Reading a nanobody interface on an Rrf2 family regulator

The target is an Rrf2 family transcriptional regulator from Holophagaceae, possibly one domain of the full protein. Its sequence is: MPIFSLSVFYAFRTLGHLRGPGEGWVRVEILSERTAAPGPFLAKVLQALQKAGVVDSLRGRNGGFRLRVAPTGLPLAAIVDALDGTGWRHACLLGVGTCTGRAGCPAEACCRDLRDKLVAELERLTVADLGPILAAAPLQEAAVQMGA

The site centres on a target loop and its neighbouring loops and helices. The binder is a 126-residue nanobody that starts as: DVQLVESGGGLVQAGGSLRLSCAASGFTSDIVVDYWGRQAPGKGREWVSGIDVSSGSTAYASSVKGRFTISRDNAKNTLYLQMNNLKPEDTALYYCVKASEYLDDSGYYYKSKRYWGQGTQVTVSS

Structure prediction before any mutation:
């Protein structure tokens, strides 16, 4: 089960293909092709990131999307915060809710430790790391998994 | 050698303002982006705002957008964060980061090095 929303899932598959400011724009069709992800859904994710101030957009034939700052200046945790808010930092890894110290949860200590390590890694990794990650772990066909 | 020193923190009442500075020395190259992060007690590190060195383009976390302004003074080699309308939830250790970025020998992968300041404490009382 994904810990993160589908928006974050596609953001991580996509942002490594974007360029920084002062470089060229990348069209959503190109991103869809490179990620094997549905264009309309990618467009929604990228628009949400644009509203959150992480990417810029330019309309028209020569437009597309690009990052507002160089990739190494955008920790992956900032991407999750932008799309999902900050609740993920305290969420139950089993997906049943927020870890608020519920009495009798048999997994509380282990899930807290694993979640805290995940948060720390997303604070350490940046958008600059997404290219090498994607090259090492080729993408599966996400469209089949979303709604076949 | 490379040093980043933050200043301007302190105790302020809610609604107040502070201006943080990050003075840099010893840098000779290829920094592409500066950013501010913060760490509240018992919390992880939160990215706050970044500024692209060459273009001046800025980005902000939604929690601070409209209240905080990042800027640079290239002549003084100093990064700033103007913080207005401060709230108790802004209480944190604020640190600056400067990051370089370069392609590896293959030309395919970016590598980066990040330089971290030690931080300056901001405390916002209610």

All structures and binding outcomes here are computed predictions, and none has been measured. Numbering runs sequentially along each chain and follows no antibody scheme.

At the start, the binder's CDR1 and CDR2 loops lie along target Arg68 to Gly73, with CDR2 also meeting target Pro21. CDR3 reaches target Thr72, and the binder's framework residue Trp47 rests against target Leu74, Pro75 and Ala78. Each trial mutates the best design so far and is compared with it.

Q: What is the binding consequence of Ser57→Trp with Ser100→Glu?

A: Decline, predicted to be steep. Binder Ser57 touches target Pro21 and hydrogen-bonds to the Arg68 backbone, while binder Ser100 only grazes target Thr72. The variant has no reliable pose and is dropped. Tryptophan may be too bulky here, but the new charge could also be responsible.

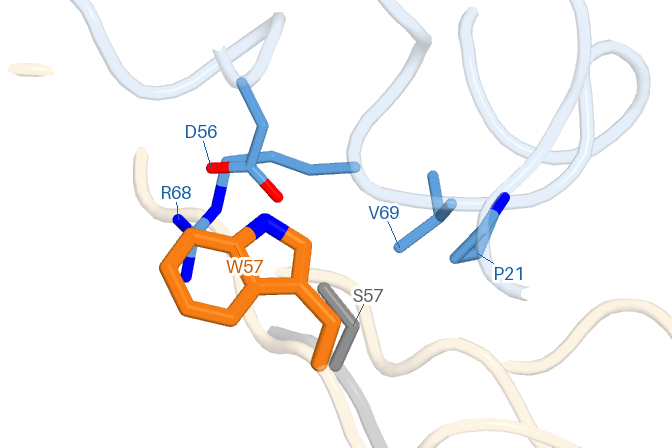
Ser57→Trp is laid onto the earlier pose near target Pro21 and Arg68, with the old side chain gray, the new one orange and target residues blue. Only one of the repeated predictions is pictured each time, with dashes for its possible hydrogen bonds; the text counts only contacts that most of the models share.

Q: Could Asp52→Val with Ser57→Met cost the binder some of its grip?

A: Yes, the predicted grip loosens greatly, and the starting design stays. Binder Asp52 lies against target Pro21 and Val69 and hydrogen-bonds to the Ala70 backbone. Both mutations replace short polar CDR2 side chains with hydrophobic ones, plausibly depriving the target backbone of partners, though the variant gives no dependable pose to check.

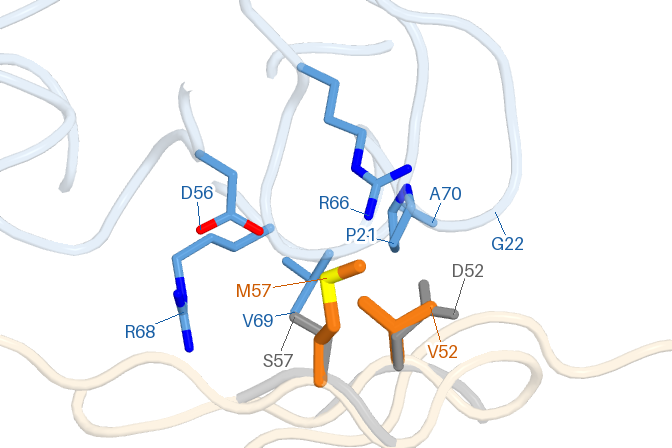
Asp52→Val and Ser57→Met are laid onto the earlier pose beside target Pro21, Arg68, Val69 and Ala70.

Q: How does Gly50→Ser with Leu103→Asp change affinity?

A: It is predicted to raise it greatly, and both mutations are carried forward. Binder Gly50 scarcely reaches target Val69, whereas serine presses against it and hydrogen-bonds to the target Gly73 backbone. Binder position 103, in CDR3, has no lasting contact before or after. Elsewhere, binder Glu101 gains target Pro71, and the backbone hydrogen bond to target Glu123 passes from binder Arg45 to Trp47. Serine filling a small gap is the likelier explanation, but this trial does not isolate it.

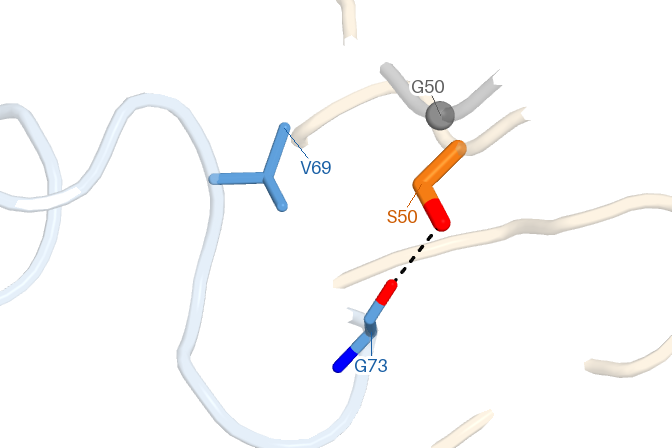
Gly50→Ser is shown with target Val69 and Gly73.

Q: Does Asp52→Glu leave binding unchanged?

A: No, predicted binding falls sharply, so aspartate stays. Glutamate keeps the charge and adds just one methylene, yet no convincing pose emerges. This suggests that fitting beside target Pro21 and Val69 while bonding to the Ala70 backbone depends on aspartate's short reach.

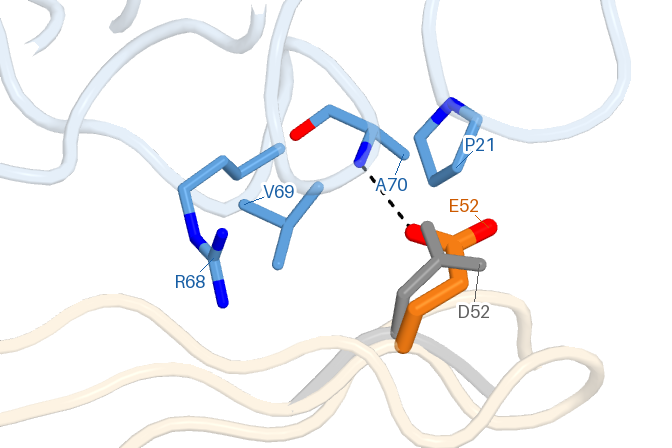
Asp52→Glu is shown with target Pro21, Val69 and Ala70.

Q: For binding, is Val33→Ile with Ser100→Ala an upgrade or a downgrade?

A: A predicted downgrade, and it is set aside. Isoleucine in CDR1 covers the same target residues as valine: Val69, Ala70, Thr72 and Gly73. Alanine loses serine's faint touch on target Thr72. The larger side chain may crowd the loop, but the contacts give no clear cause.

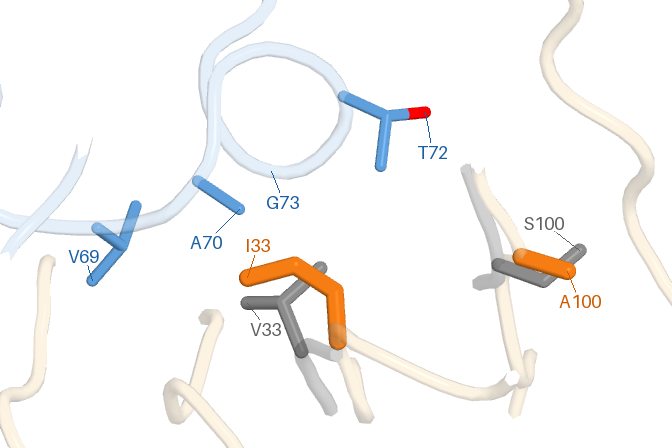
Val33→Ile and Ser100→Ala appear with target Val69, Ala70, Thr72 and Gly73.

Q: What consequence does Tyr109→Trp with Tyr110→Trp have for binding?

A: None, or very little, in the prediction. Binder Tyr109 skims target Pro132, while tryptophan spreads over Gly131, Pro132 and Ala135. Binder position 110 goes from having no stable partner to leaning on target Arg19. The larger rings cover more surface without evident benefit, so both tyrosines stay.

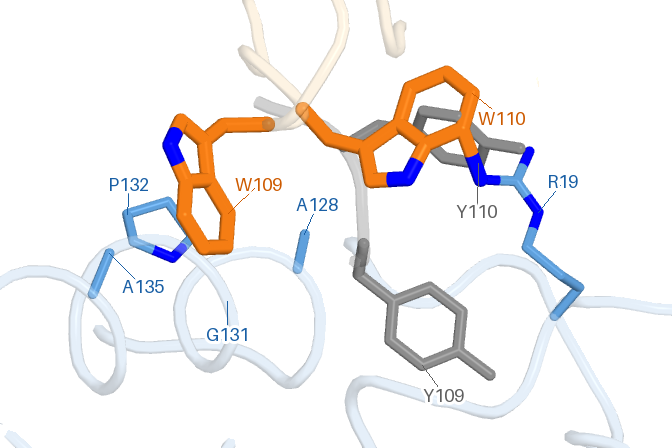
Tyr109→Trp and Tyr110→Trp appear near target Arg19, Gly131, Pro132 and Ala135, with the old binder laid onto the new pose.

Q: Could Thr58→Gly cost the binder some of its grip?

A: No, the modelled grip tightens, and glycine is kept. Binder position 58 hydrogen-bonds to target Arg68 through its backbone, so the bond survives removal of the side chain. Neighbouring binder Ser57 now settles against Arg68 too, although binder Val33 eases off target Val69 and binder Ala99 off target Thr72. Glycine's flexibility may let CDR2 seat more comfortably.

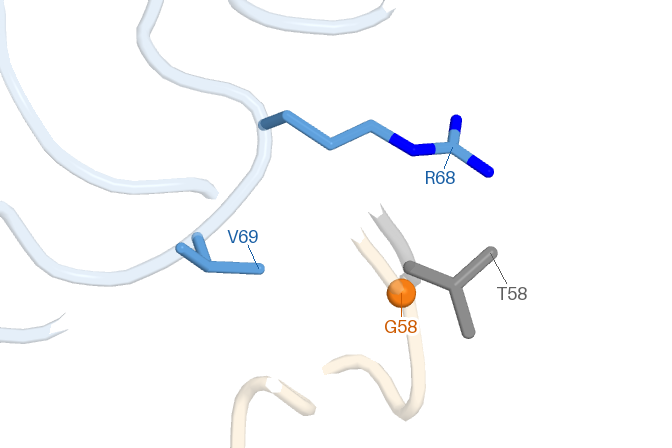
Thr58→Gly is shown with target Arg68 and Val69.

Q: How does Tyr35→Met with Ser55→Asn change affinity?

A: Computed affinity rises, and both mutations join the best design so far. Binder Tyr35 only brushes target Thr72, whereas flexible methionine lies against Gly73, where the lack of a side chain allows a close approach. Binder Asn55 keeps serine's contact with target Pro21, and binder Tyr108 gains target Ala135. Either mutation, or both, could account for the gain.

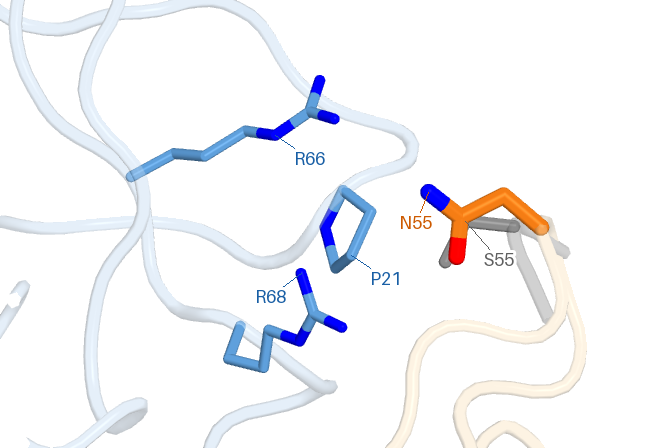
Ser55→Asn is shown with target Pro21, Arg66 and Arg68.

Q: Does Glu101→Met leave binding unchanged?

A: Yes, predicted binding is about the same, and glutamate stays. Methionine preserves the packing against target Pro71 and Thr72 but gives up the hydrogen bond to the Thr72 backbone. That bond seems dispensable, or is offset as binder Tyr109 replaces Tyr108 against the helix carrying target Ala135.

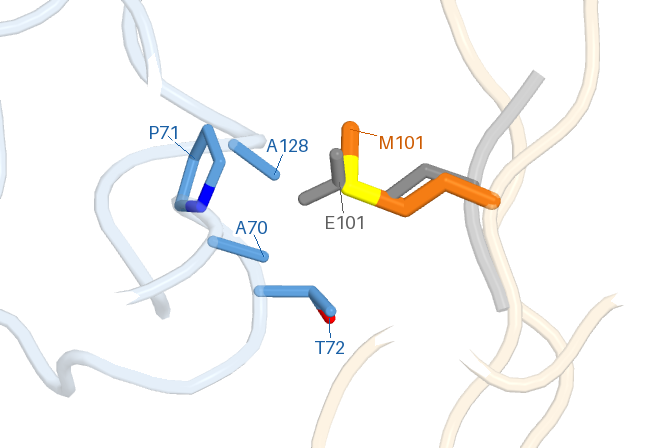
Glu101→Met is shown with target Pro71 and Thr72.

Q: Is Ser50→Ala with Glu101→Arg an upgrade or a downgrade?

A: Neither; it is a predicted sideways move and is not kept. Alanine loses serine's hydrogen bond and most of its contact with target Val69 and Gly73, but binder Trp47 picks up a bond to the Gly73 backbone. Arginine leaves target Pro71 and Thr72 for a salt bridge with target Glu23. Gains may balance losses, so the serine hydroxyl is not essential in this combination.

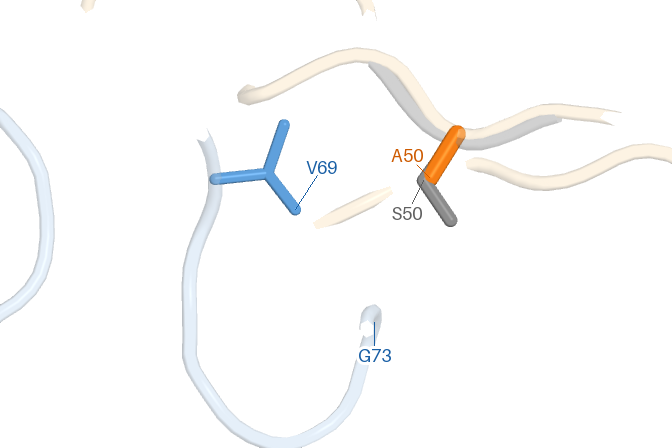
Ser50→Ala is shown with target Val69 and Gly73.

Q: What is the binding consequence of Ala59→Val?

A: Negligible, by the prediction. Binder Ala59 lightly touches target Gly53, Arg68, Val69 and Leu74, and valine makes firmer contact with Arg68 and Val69. There appears to be room for a branched side chain but little reward, so alanine remains.

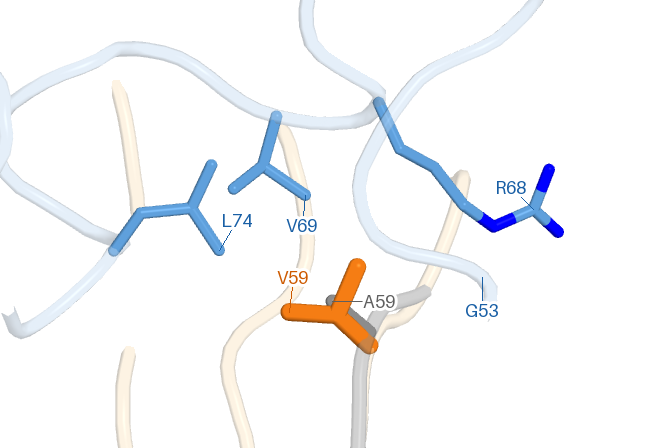
Ala59→Val appears among target Gly53, Arg68, Val69 and Leu74.

Q: Could Tyr109→Val cost the binder some of its grip?

A: No, the predicted grip stays much as before. Tyrosine grazes target Gly131 and Pro132, while valine meets target Arg19 and Pro71. Binder Asp103 gains a salt bridge and binder Gly107 a backbone hydrogen bond, both to Arg19, but binder Ser112 loses its bond to target Thr72. CDR3 seems to have comparably good alternative arrangements, and tyrosine is retained.

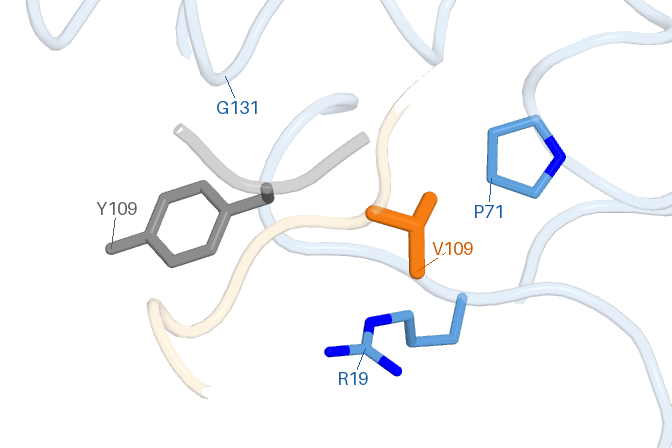
Tyr109→Val is shown with target Arg19, Pro71 and Gly131.

Q: How does Ala99→Val change affinity?

A: It is expected to lower it, so alanine stays. Valine presses on target Thr72, which alanine hardly reaches, but binder Ser112 loses its hydrogen bond to that threonine and binder Tyr108 leaves target Ala135. Tyr109→Val tolerates the same losses, perhaps because it brings new polar contacts. Here the added bulk seems to displace neighbours with too little in return.

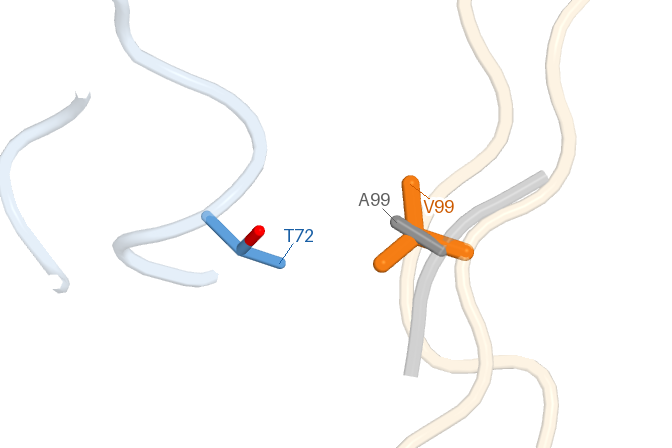
Ala99→Val is shown beside target Thr72.

Q: Does Tyr109→Trp on its own leave binding unchanged?

A: Yes, modelled binding is essentially unchanged, and the mutation is not kept. Tryptophan turns a glancing touch into packing across target Gly131, Pro132 and Ala135, while binder Tyr108 loses Ala135. The adjacent rings may simply be trading the same patch of helix.

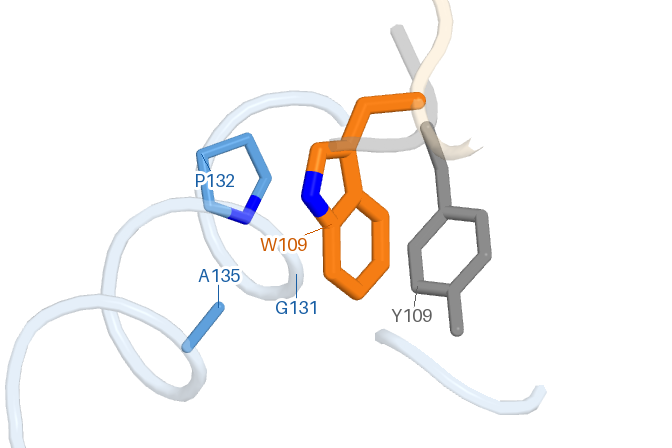
Tyr109→Trp is shown with target Gly131, Pro132 and Ala135.

Q: Is Ser50→Asp with Tyr108→Asn an upgrade or a downgrade?

A: A large predicted downgrade, and it is discarded. Binder Ser50 fits against target Val69 and bonds to the Gly73 backbone, while binder Tyr108 rests on target Ala135. A carboxylate is costly to bury beside valine and backbone carbonyls, but with no trustworthy pose, loss of the aromatic ring cannot be excluded as a cause.

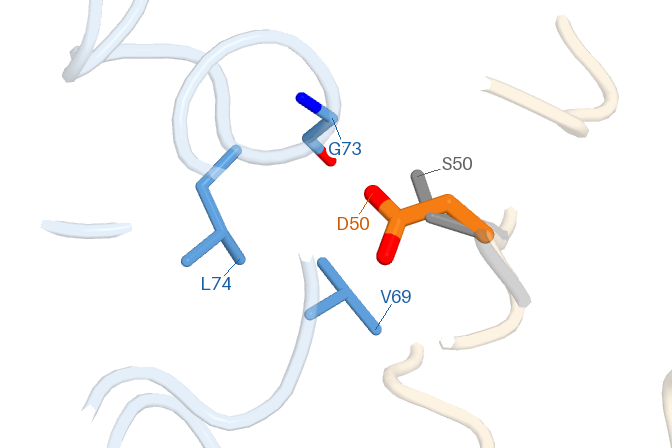
Ser50→Asp is laid onto the earlier pose near target Val69, Gly73 and Leu74.

Q: What is the binding consequence of Tyr110→Phe?

A: None of note is predicted, and tyrosine stays. Binder Tyr110 lies against target Arg19 and hydrogen-bonds to it. Without the hydroxyl, the ring contacts target Ala128 instead, apparently an even exchange of a polar partner for a hydrophobic one.

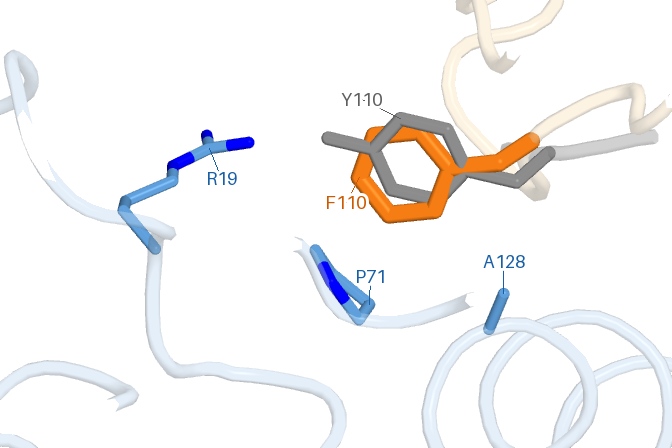
Tyr110→Phe is shown with target Arg19, Pro71 and Ala128.

Q: Could Ser50→Met with Tyr108→Phe cost the binder some of its grip?

A: Yes, the predicted grip loosens severely, and neither mutation is kept. Phenylalanine preserves the ring that meets target Ala135, whereas methionine puts a long side chain where serine nestles against target Val69 and Gly73. Crowding at binder position 50 is the likelier cause, although the mutations are not separated and no credible pose is found.

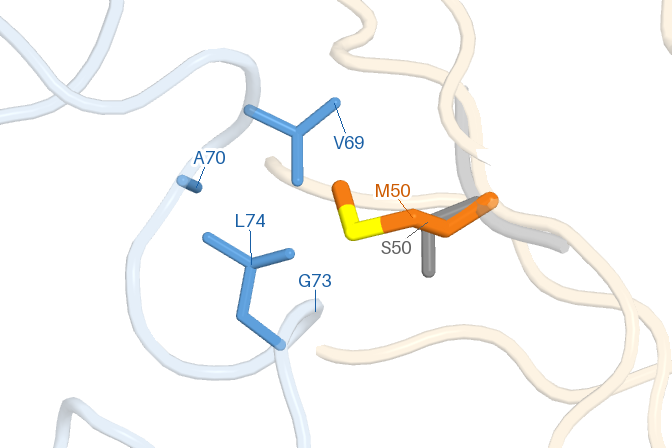
Ser50→Met is laid onto the earlier pose near target Val69, Ala70, Gly73 and Leu74.

The best design overall carries Tyr35→Met, Gly50→Ser, Ser55→Asn, Thr58→Gly and Leu103→Asp. It is predicted to bind far better than the start, with a confidently modelled interface. Its sequence is: DVQLVESGGGLVQAGGSLRLSCAASGFTSDIVVDMWGRQAPGKGREWVSSIDVSNGSGAYASSVKGRFTISRDNAKNTLYLQMNNLKPEDTALYYCVKASEYDDDSGYYYKSKRYWGQGTQVTVSS

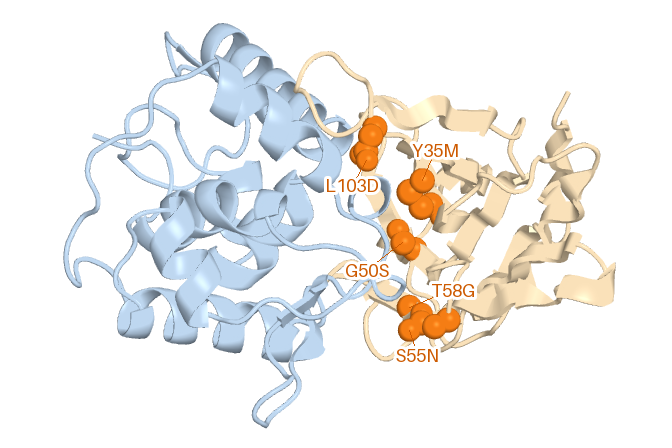
The whole final complex shows the target in pale blue, the binder in pale orange and the side chains that differ from the start as orange spheres.

The predictions favor a binder that fits closely along target Arg68 to Gly73 and hydrogen-bonds to its backbone. In CDR2, that means a small side chain such as serine at position 50, aspartate at 52, glycine at 58 and probably a small polar residue at 57. Binder Val32, Val33 and Met35 supply hydrophobic packing on the loop, Trp47 covers target Pro75 and Ala78, and binder Ser112 and Arg114 offer hydrogen bonds to target Thr72.

Binder positions 59, 101, 109 and 110 tolerate the substitutions tried, but extra contact there brings no predicted gain. The predictions argue against lengthening Asp52 or enlarging Ala99. Less certainly, since these mutations come in pairs, they also argue against bulk or negative charge at 50, a hydrophobic residue at 52, large hydrophobic residues at 57 and a bigger side chain at 33.